# A nanobody against an SsgA family sporulation and cell division regulator

Target, from Streptomycetaceae: MDYRFYHYTTGVLRLPAPEGPVHVPTELRYSDADCLAVHMTFHVPGNPSVTWVFGWELLGEGTIHPAGEGDVRVAPAPDAPCDVDLLLRAPEGEVRVRYSARDLREFVGRVRAMSARSLSRMSQEADRELLDILEGA

Starting nanobody, numbered sequentially: QVQLQESGGGLVQAGGSLRLSCAASGSIDDIVFTGWYRQAPGKEREFVAAIFPDGRTAYADSVKGRFTISRDNAKNTVYLQMNSLKPEDTAVYYCAVWRRGDDSYSYWGQGTQVTVSS

Folding the sequences together gives this model.
């Protein structure tokens, strides 16, 4: 899959004491081929990378109010107004990773700009193809 | 595979400065981030700083304003400039990289000792 762009941030995974917080380098990827989704890859040191795929609008909505259903939920951090909590539910358990709301909004803003442009281009291409068919012999 | 070589550690007095280097070789085309971690005796390894392909950086709260991570792409080398060093900064410093891919793994250097005397 060809990705239009990559966006980078670092999350913080909180573990029960005595373990301290773990920084999780994170890559967010967007592709026109999967235009409603973000491919979000997490790196926990000492472990293989993990990728989750879900609707990118969840990240935008989650910076303002709790959003999501099922295995992926995003919400403003209750004790840190500039942060957002991402909750991921897997068979192994549930994890919470905290991100900068600004970093997530930057990604979503880039996706919205790109997505709006792609939809406009697709509409123009469809109209042009129809015109070509009608005018051709 | 990626091979990492840290250098630049040593003994320094409190308030002093050191610059660490992490030179990467091998299969480096897909590196997503390069980071510095440190481990003091009897403690867990902790995050210090990271730099990403787009130039964004991240720092642990304990080092913000004192440490600066940077990259020289021509030399495939990442630096950690450590200023205003404190005895609490004494640790073995490791660099690590994360490569893109479904089965990507972190790669670690052997570490370089930093000792800050009071």
């Amino acid at each position: 899959m060809d990705y239009r762009f990559y966006h980078y941030t670092t999350g913080v995974l909180r573990l029960p004491a005595p373990e301290g917080p773990v920084h999780v380098p994170t890559e967010l990827r967007y592709s026109d081929a999967d235009c409603l989704a973000v491919h979000m890859t997490f790196h926990v040191p000492g472990n293989p990378s993990v990728t989750w795929v879900f609707g990118w609008e969840l990240l935008g909505e989650g910076t303002i109010h709790p959003a999501g259903e099922g295995d992926v939920r995003v919400a403003p951090a209750p004790d840190a107004p500039c942060d957002v909590d991402l909750l991921l539910r897997a068979p192994e358990g549930e994890v919470r990773v905290r991100y900068s709301a600004r970093d997530l909004r930057e990604f979503v803003g880039r996706v919205r700009a790109m997505s709006a442009r792609s939809l406009s281009r697709m509409s123009q291409e469809a109209d042009r193809e129809l015109l070509d068919i009608l005018e051709g012999a | 595979q990626v091979q990492l070589q840290e250098s630049g550690g040593g003994l320094v007095q409190a308030g002093g400065s050191l610059r660490l280097s992490c030179a990467a070789s091998g299969s480096i085309d897909d590196i997503v981030f390069t980071g510095w971690y440190r481990q003091a005796p009897g403690k867990e390894r902790e995050f210090v700083a990271a730099i990403f392909p787009d130039g964004r950086t991240a720092y642990a709260d304990s080092v913000k304003g004192r440490f600066t991570i940077s990259r020289d792409n021509a030399k495939n080398t990442v630096y950690l400039q450590m200023n205003s060093l404190k005895p609490e900064d004494t640790a073995v410093y490791y660099c690590a990289v994360w490569r893109r891919g479904d089965d990507s793994y972190s790669y670690w250097g052997q570490g370089t000792q930093v000792t800050v005397s009071s």

All structures here are predictions, and each effect on binding is a computational judgment of the modelled interface rather than a measurement.

## The CDR2 edge

What does R56T+A58S do in the nanobody's CDR2?

The modelled interface improves, and this design becomes the parent. R56 gives up a hydrogen bond to the backbone of target Y8 and salt bridges with target D103 and E106, leaving T56 only grazing Y8. Binder V32 also leaves Y8. However, the new S58 hydroxyl hydrogen-bonds to target T10, which alanine merely brushed. That bond may outweigh the losses, though neither mutation is tried alone.

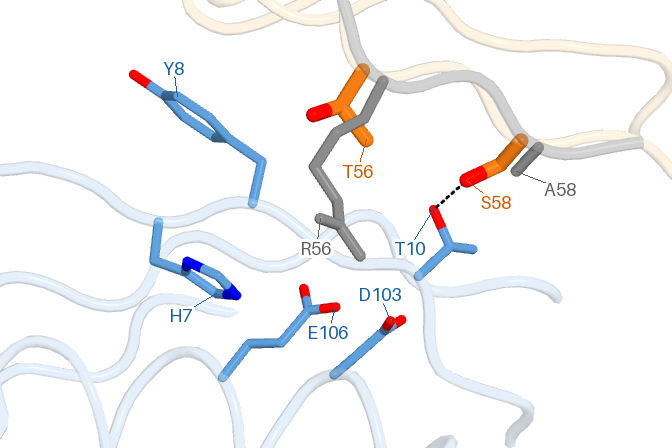
R56T+A58S near target Y8, T10, D103 and E106, with old side chains gray, new ones orange and target residues blue. These views use one predicted model apiece and draw its polar contacts as dashes; the text follows the consensus of the predictions, so the two can differ.

## CDR3 and the neighboring loops

How does S58A+R100H+Y105K compare with the parent?

It ranks far worse, with no reliable placement on the target. In the parent, CDR3's R100 lies against target Y6, hydrogen-bonds to Y8 and forms a salt bridge with E27. Histidine is shorter and mostly neutral, so it probably cannot do the same. The S58 hydroxyl and the Y105 ring beside target P48 go too, so the cause may be shared.

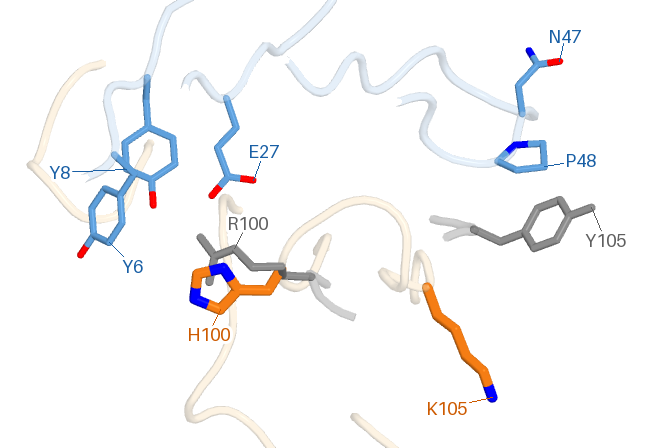
R100H and Y105K with target Y6, Y8, E27 and P48.

What follows from D54E+R100G+S104I?

This step is predicted to weaken binding greatly, and the docking becomes uncertain. Glycine removes the whole R100 side chain, a plausible cause. But the step also lengthens D54, which rests on target Y8, and adds a branched hydrophobe where the binder's backbone bonds to target S49.

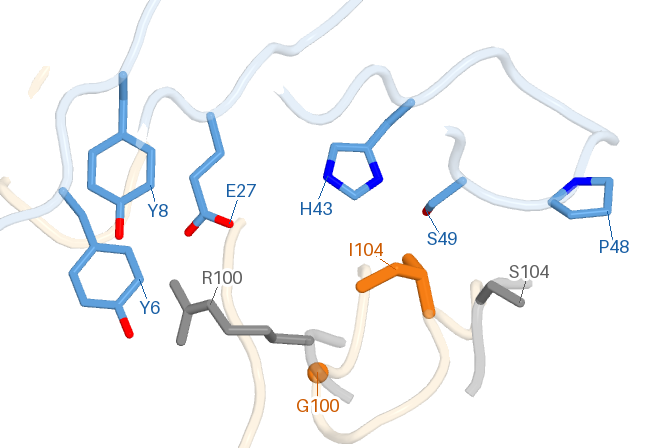
S104I and R100G laid onto the parent's pose, with target Y6, Y8, E27 and S49.

How does CDR1 respond to V32T+F33Y?

The modelled interface deteriorates sharply, leaving no dependable pose. In the parent, V32 touches target E27, and F33 sits against target P25 and H43. Both mutations introduce a hydroxyl, which can be costly to bury without a partner. Either could be responsible.

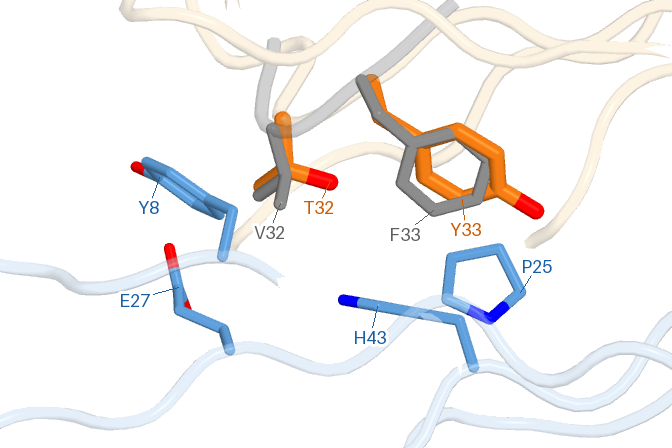
V32T+F33Y beside target Y8, P25, E27 and H43.

What happens with G55D+W98H+R100P?

The variant ranks far worse, and the nanobody shifts position. H98 only skims target H43, where the larger tryptophan packed, and P100 keeps none of arginine's steady contacts. Binder S104 also loses its backbone bonds to target S49. Position 55 makes no lasting contact before or after, which points toward the CDR3 mutations without proving it.

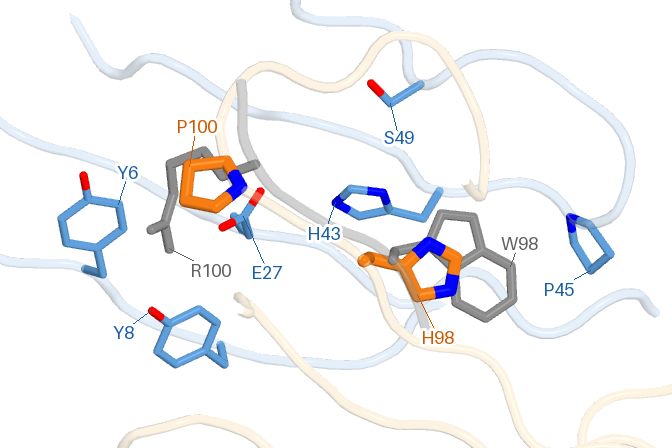
W98H and R100P with target Y6, Y8, E27, H43 and S49.

What does F33L do on its own?

It is expected to reduce affinity greatly, and the complex can no longer be placed with confidence. Leucine is still hydrophobic, so that property alone seems insufficient. Phenylalanine's flat ring probably fits the rings of target P25 and H43 more closely.

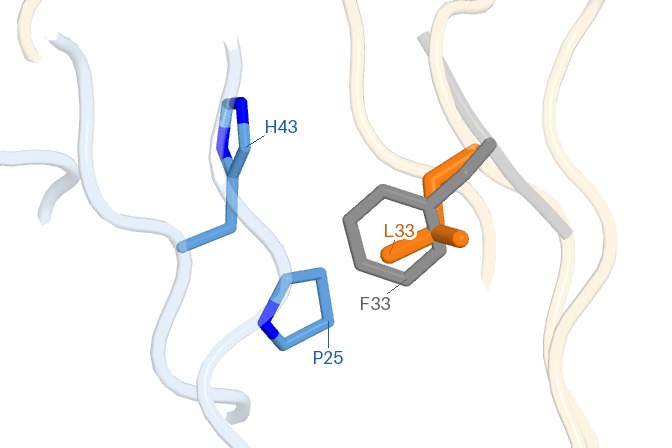
F33L next to target P25 and H43.

## The rim near the target's S49 and T10

What is the effect of S104D in CDR3?

It is predicted to strengthen binding and is carried forward. S104 made backbone hydrogen bonds with target S49, whereas D104 only brushes target N47, P48 and S49. These contacts do not explain the gain, but they suggest the bonds are dispensable.

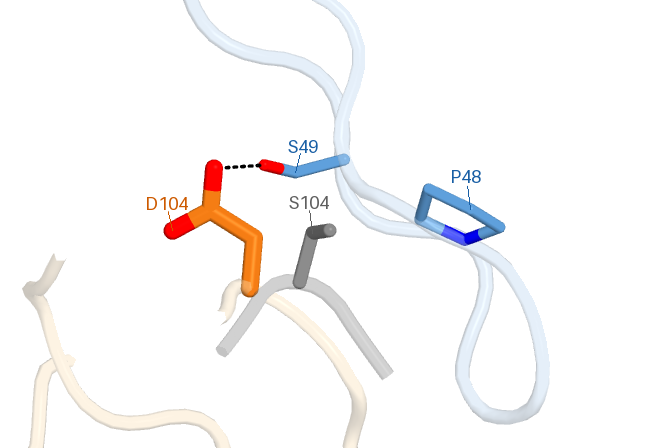
S104D beside target P48 and S49.

How does S58D fare in CDR2?

The design ranks far worse and has no trustworthy pose. Serine fits against target T10 and hydrogen-bonds to it. Aspartate is larger, charged and normally unable to donate a hydrogen bond. Since the starting design docks with alanine here, added bulk or charge seems a likelier problem than the missing hydroxyl.

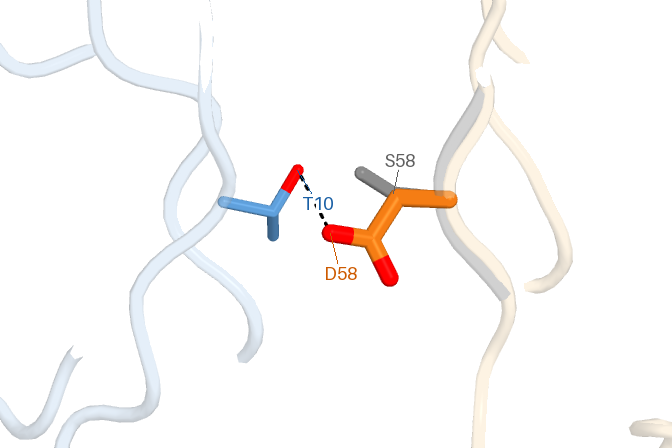
S58D next to target T10.

What comes of P53D+T56E+D104H?

The modelled interface deteriorates severely, and no clear docking emerges. In the parent, P53 rests on target Y8 and T56 grazes it. Placing acids by that aromatic ring, with target D103 and E106 nearby, may be unfavorable. The loss of the helpful D104 could also contribute.

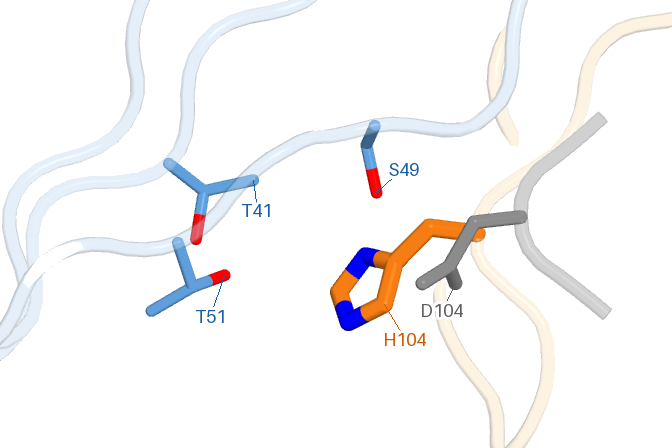
D104H laid onto the parent's pose, with target T41, S49 and T51.

## CDR3 and the target loop around P48

How does Y105F compare?

It is expected to reduce affinity. Y105 leans on target N47 and P48, but F105 makes no lasting contact, and binder F52 loses its contact with target T9. The hydroxyl may help seat the ring at this partly polar edge.

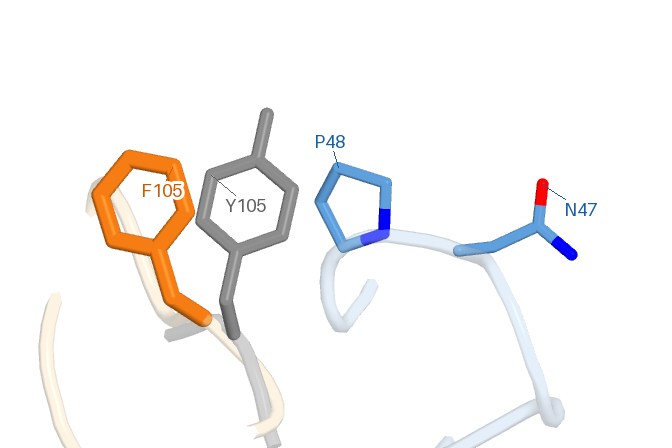
Y105F near target N47 and P48.

And Y105D, at the same position?

It ranks about the same as the parent, which is kept. Aspartate also loses the contacts with target N47 and P48, so that loss alone cannot explain the phenylalanine result. A polar group may simply suit this spot better than an unengaged hydrophobic ring.

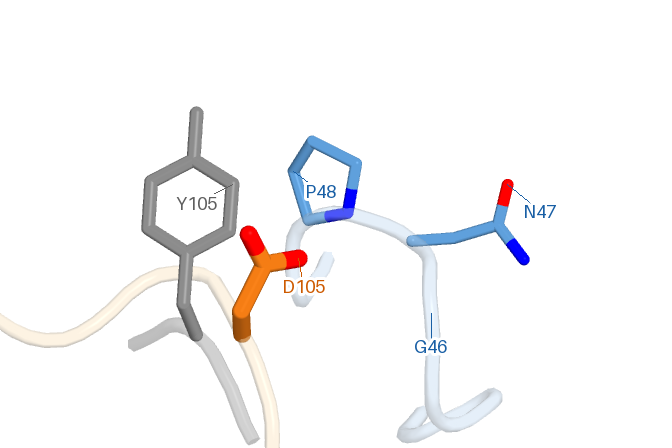
Y105D near target G46, N47 and P48.

What does W98Y change?

The modelled interface is about as good as before, so W98 stays. Tyrosine preserves the packing on target H43, reaches P45 and hydrogen-bonds to the backbone of V44 and N47. Binder V32 gains contact with target H43, while binder F52 loses target T9. The new bonds bring no net benefit, but either large aromatic appears to serve.

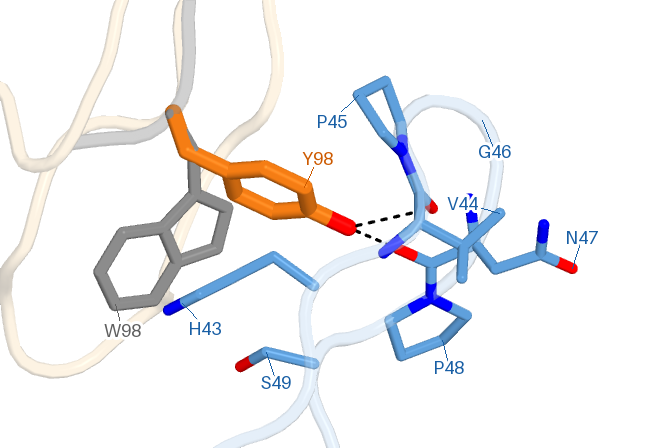
W98Y with target H43, V44, P45 and N47.

## CDR1 and the target's strands

What is the result of V32H+F33I?

The pair is predicted to weaken binding. H32 hydrogen-bonds to target E27, which valine only touched, I33 still contacts target P25 and H43, and binder W98 now reaches P25. The contacts alone do not explain the decline, though isoleucine may fit less snugly than a ring. Unlike the leucine variant, this one keeps a defined pose.

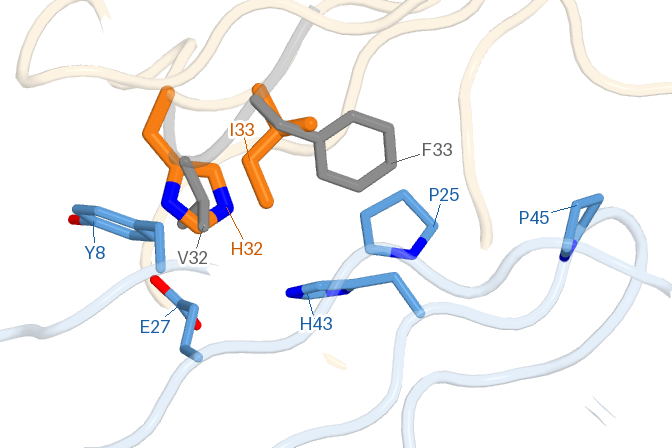
V32H+F33I with target P25, E27 and H43.

How does F33R fare?

It ranks far worse, with no settled binding position. Arginine brings a flexible, charged chain to the site on target P25 and H43. Neither offers a negative charge in return, so the exchange probably costs both packing and hydration.

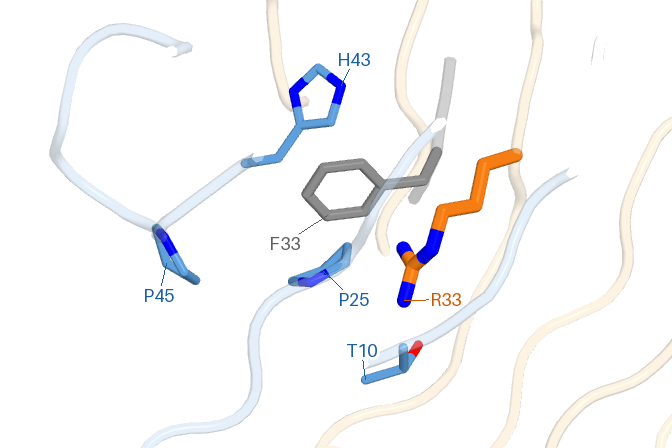
F33R near target T10, P25, H43 and P45.

What about F33L+R100T?

This combination is expected to reduce affinity sharply, and its placement is unreliable. Threonine lacks the reach and charge for a salt bridge to target E27. Yet F33L alone had a similar outcome on an earlier parent, so this step says little about R100T itself.

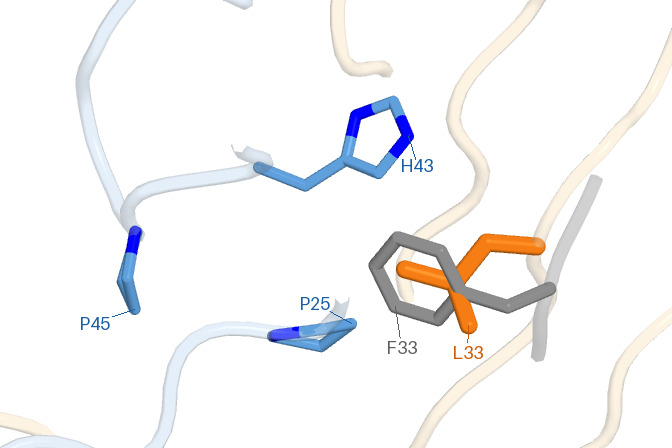
F33L with target P25, H43 and P45.

## Across the loops

Where does S58G+R100K+D104W lead?

The modelled interface deteriorates badly, and the pose is left in doubt. Lysine keeps the positive charge but lacks the flat guanidinium group that lets arginine bond to target Y8 and E27 together. Glycine also removes the hydroxyl that bonds to target T10, and tryptophan adds bulk near target S49, so lysine cannot be judged separately.

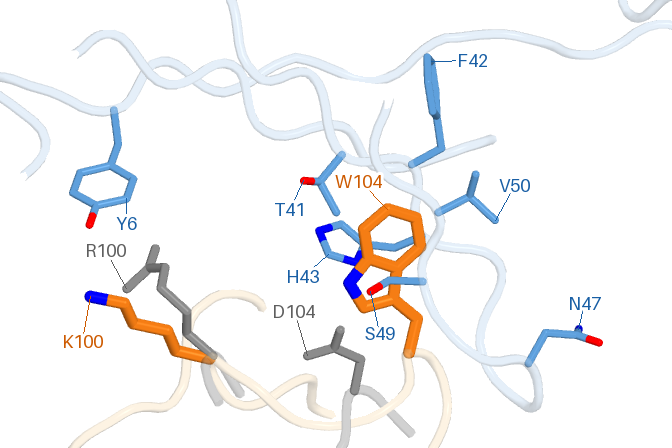
D104W and R100K laid onto the parent's pose, with target Y6, T41, H43 and S49.

What does D30N+P53V+Y105T do?

It is predicted to strengthen binding and becomes the parent. Position 30 has no steady target contact either way, and V53 rests on target Y8 as proline did. The small, polar T105 leaves target N47 and P48 and just grazes H43. Binder W98 gains packing on target T41 and a hydrogen bond to S49. That may offset binder V32 leaving target E27 and binder R100 nearing the like-charged target R29. No single mutation can be credited.

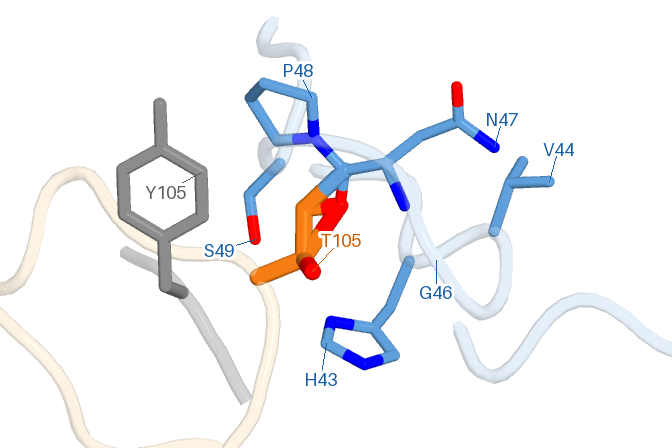
Y105T with target H43, N47, P48 and S49.

How does F33Q+R100Y compare?

It ranks far worse, and no convincing pose forms. Glutamine puts a polar amide where a ring met target P25 and H43. Tyrosine removes the positive charge near target R29 but cannot form the salt bridge with E27. Either mutation could account for the drop.

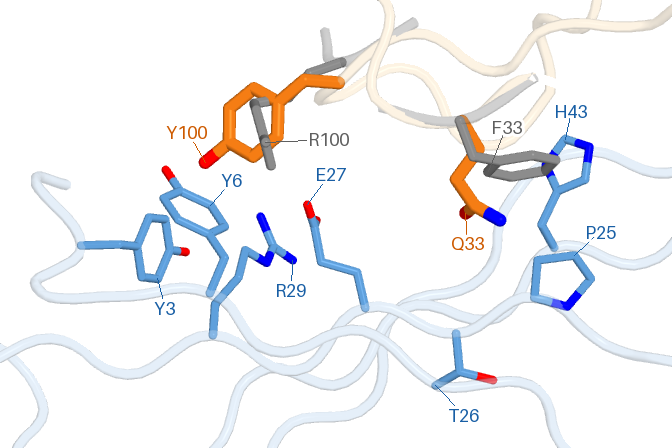
F33Q+R100Y laid onto the parent's pose, with target Y6, P25, E27, R29 and H43.

## The design and its target

The best design carries D30N+P53V+R56T+A58S+S104D+Y105T. It ranks far better than the start, and its interface is predicted with confidence.

Its sequence: QVQLQESGGGLVQAGGSLRLSCAASGSIDNIVFTGWYRQAPGKEREFVAAIFVDGTTSYADSVKGRFTISRDNAKNTVYLQMNSLKPEDTAVYYCAVWRRGDDDTSYWGQGTQVTVSS

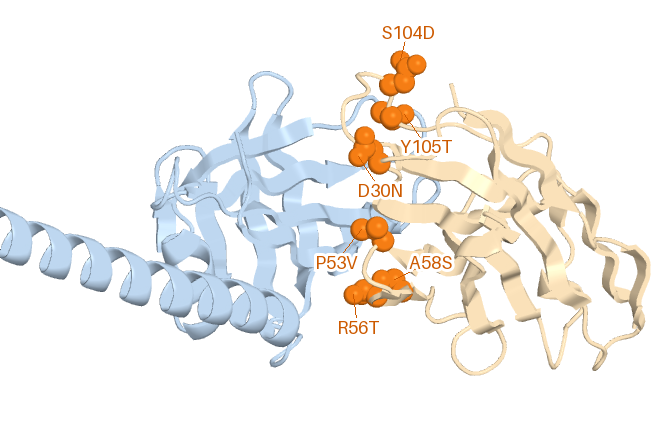
The whole final complex, with the target pale blue, the binder pale orange and side chains that differ from the start as orange spheres.

The predictions favor an aromatic center on the target's strands. Binder F33 covers target P25 and H43, and both of its single replacements rank far worse. Binder 98 suits a large aromatic against target H43, with tyrosine matching tryptophan. Binder V32, F52, V53 and D54 gather around target Y8, while framework F47 meets target H23, and Y37 and W108 meet target P45. F52 and these framework residues are never varied.

Among polar contacts, the predictions favor arginine at binder 100, spanning target Y6, Y8 and E27. Every variant lacking it ranks far worse, although each carries other mutations too. A small side chain suits binder 58, with serine bonding to target T10. At the rim, they favor aspartate at binder 104 and accept small polar residues at 105.

They argue against replacing F33 or R100, against aspartate at 58 and phenylalanine at 105, and, less certainly, against further acids beside target Y8.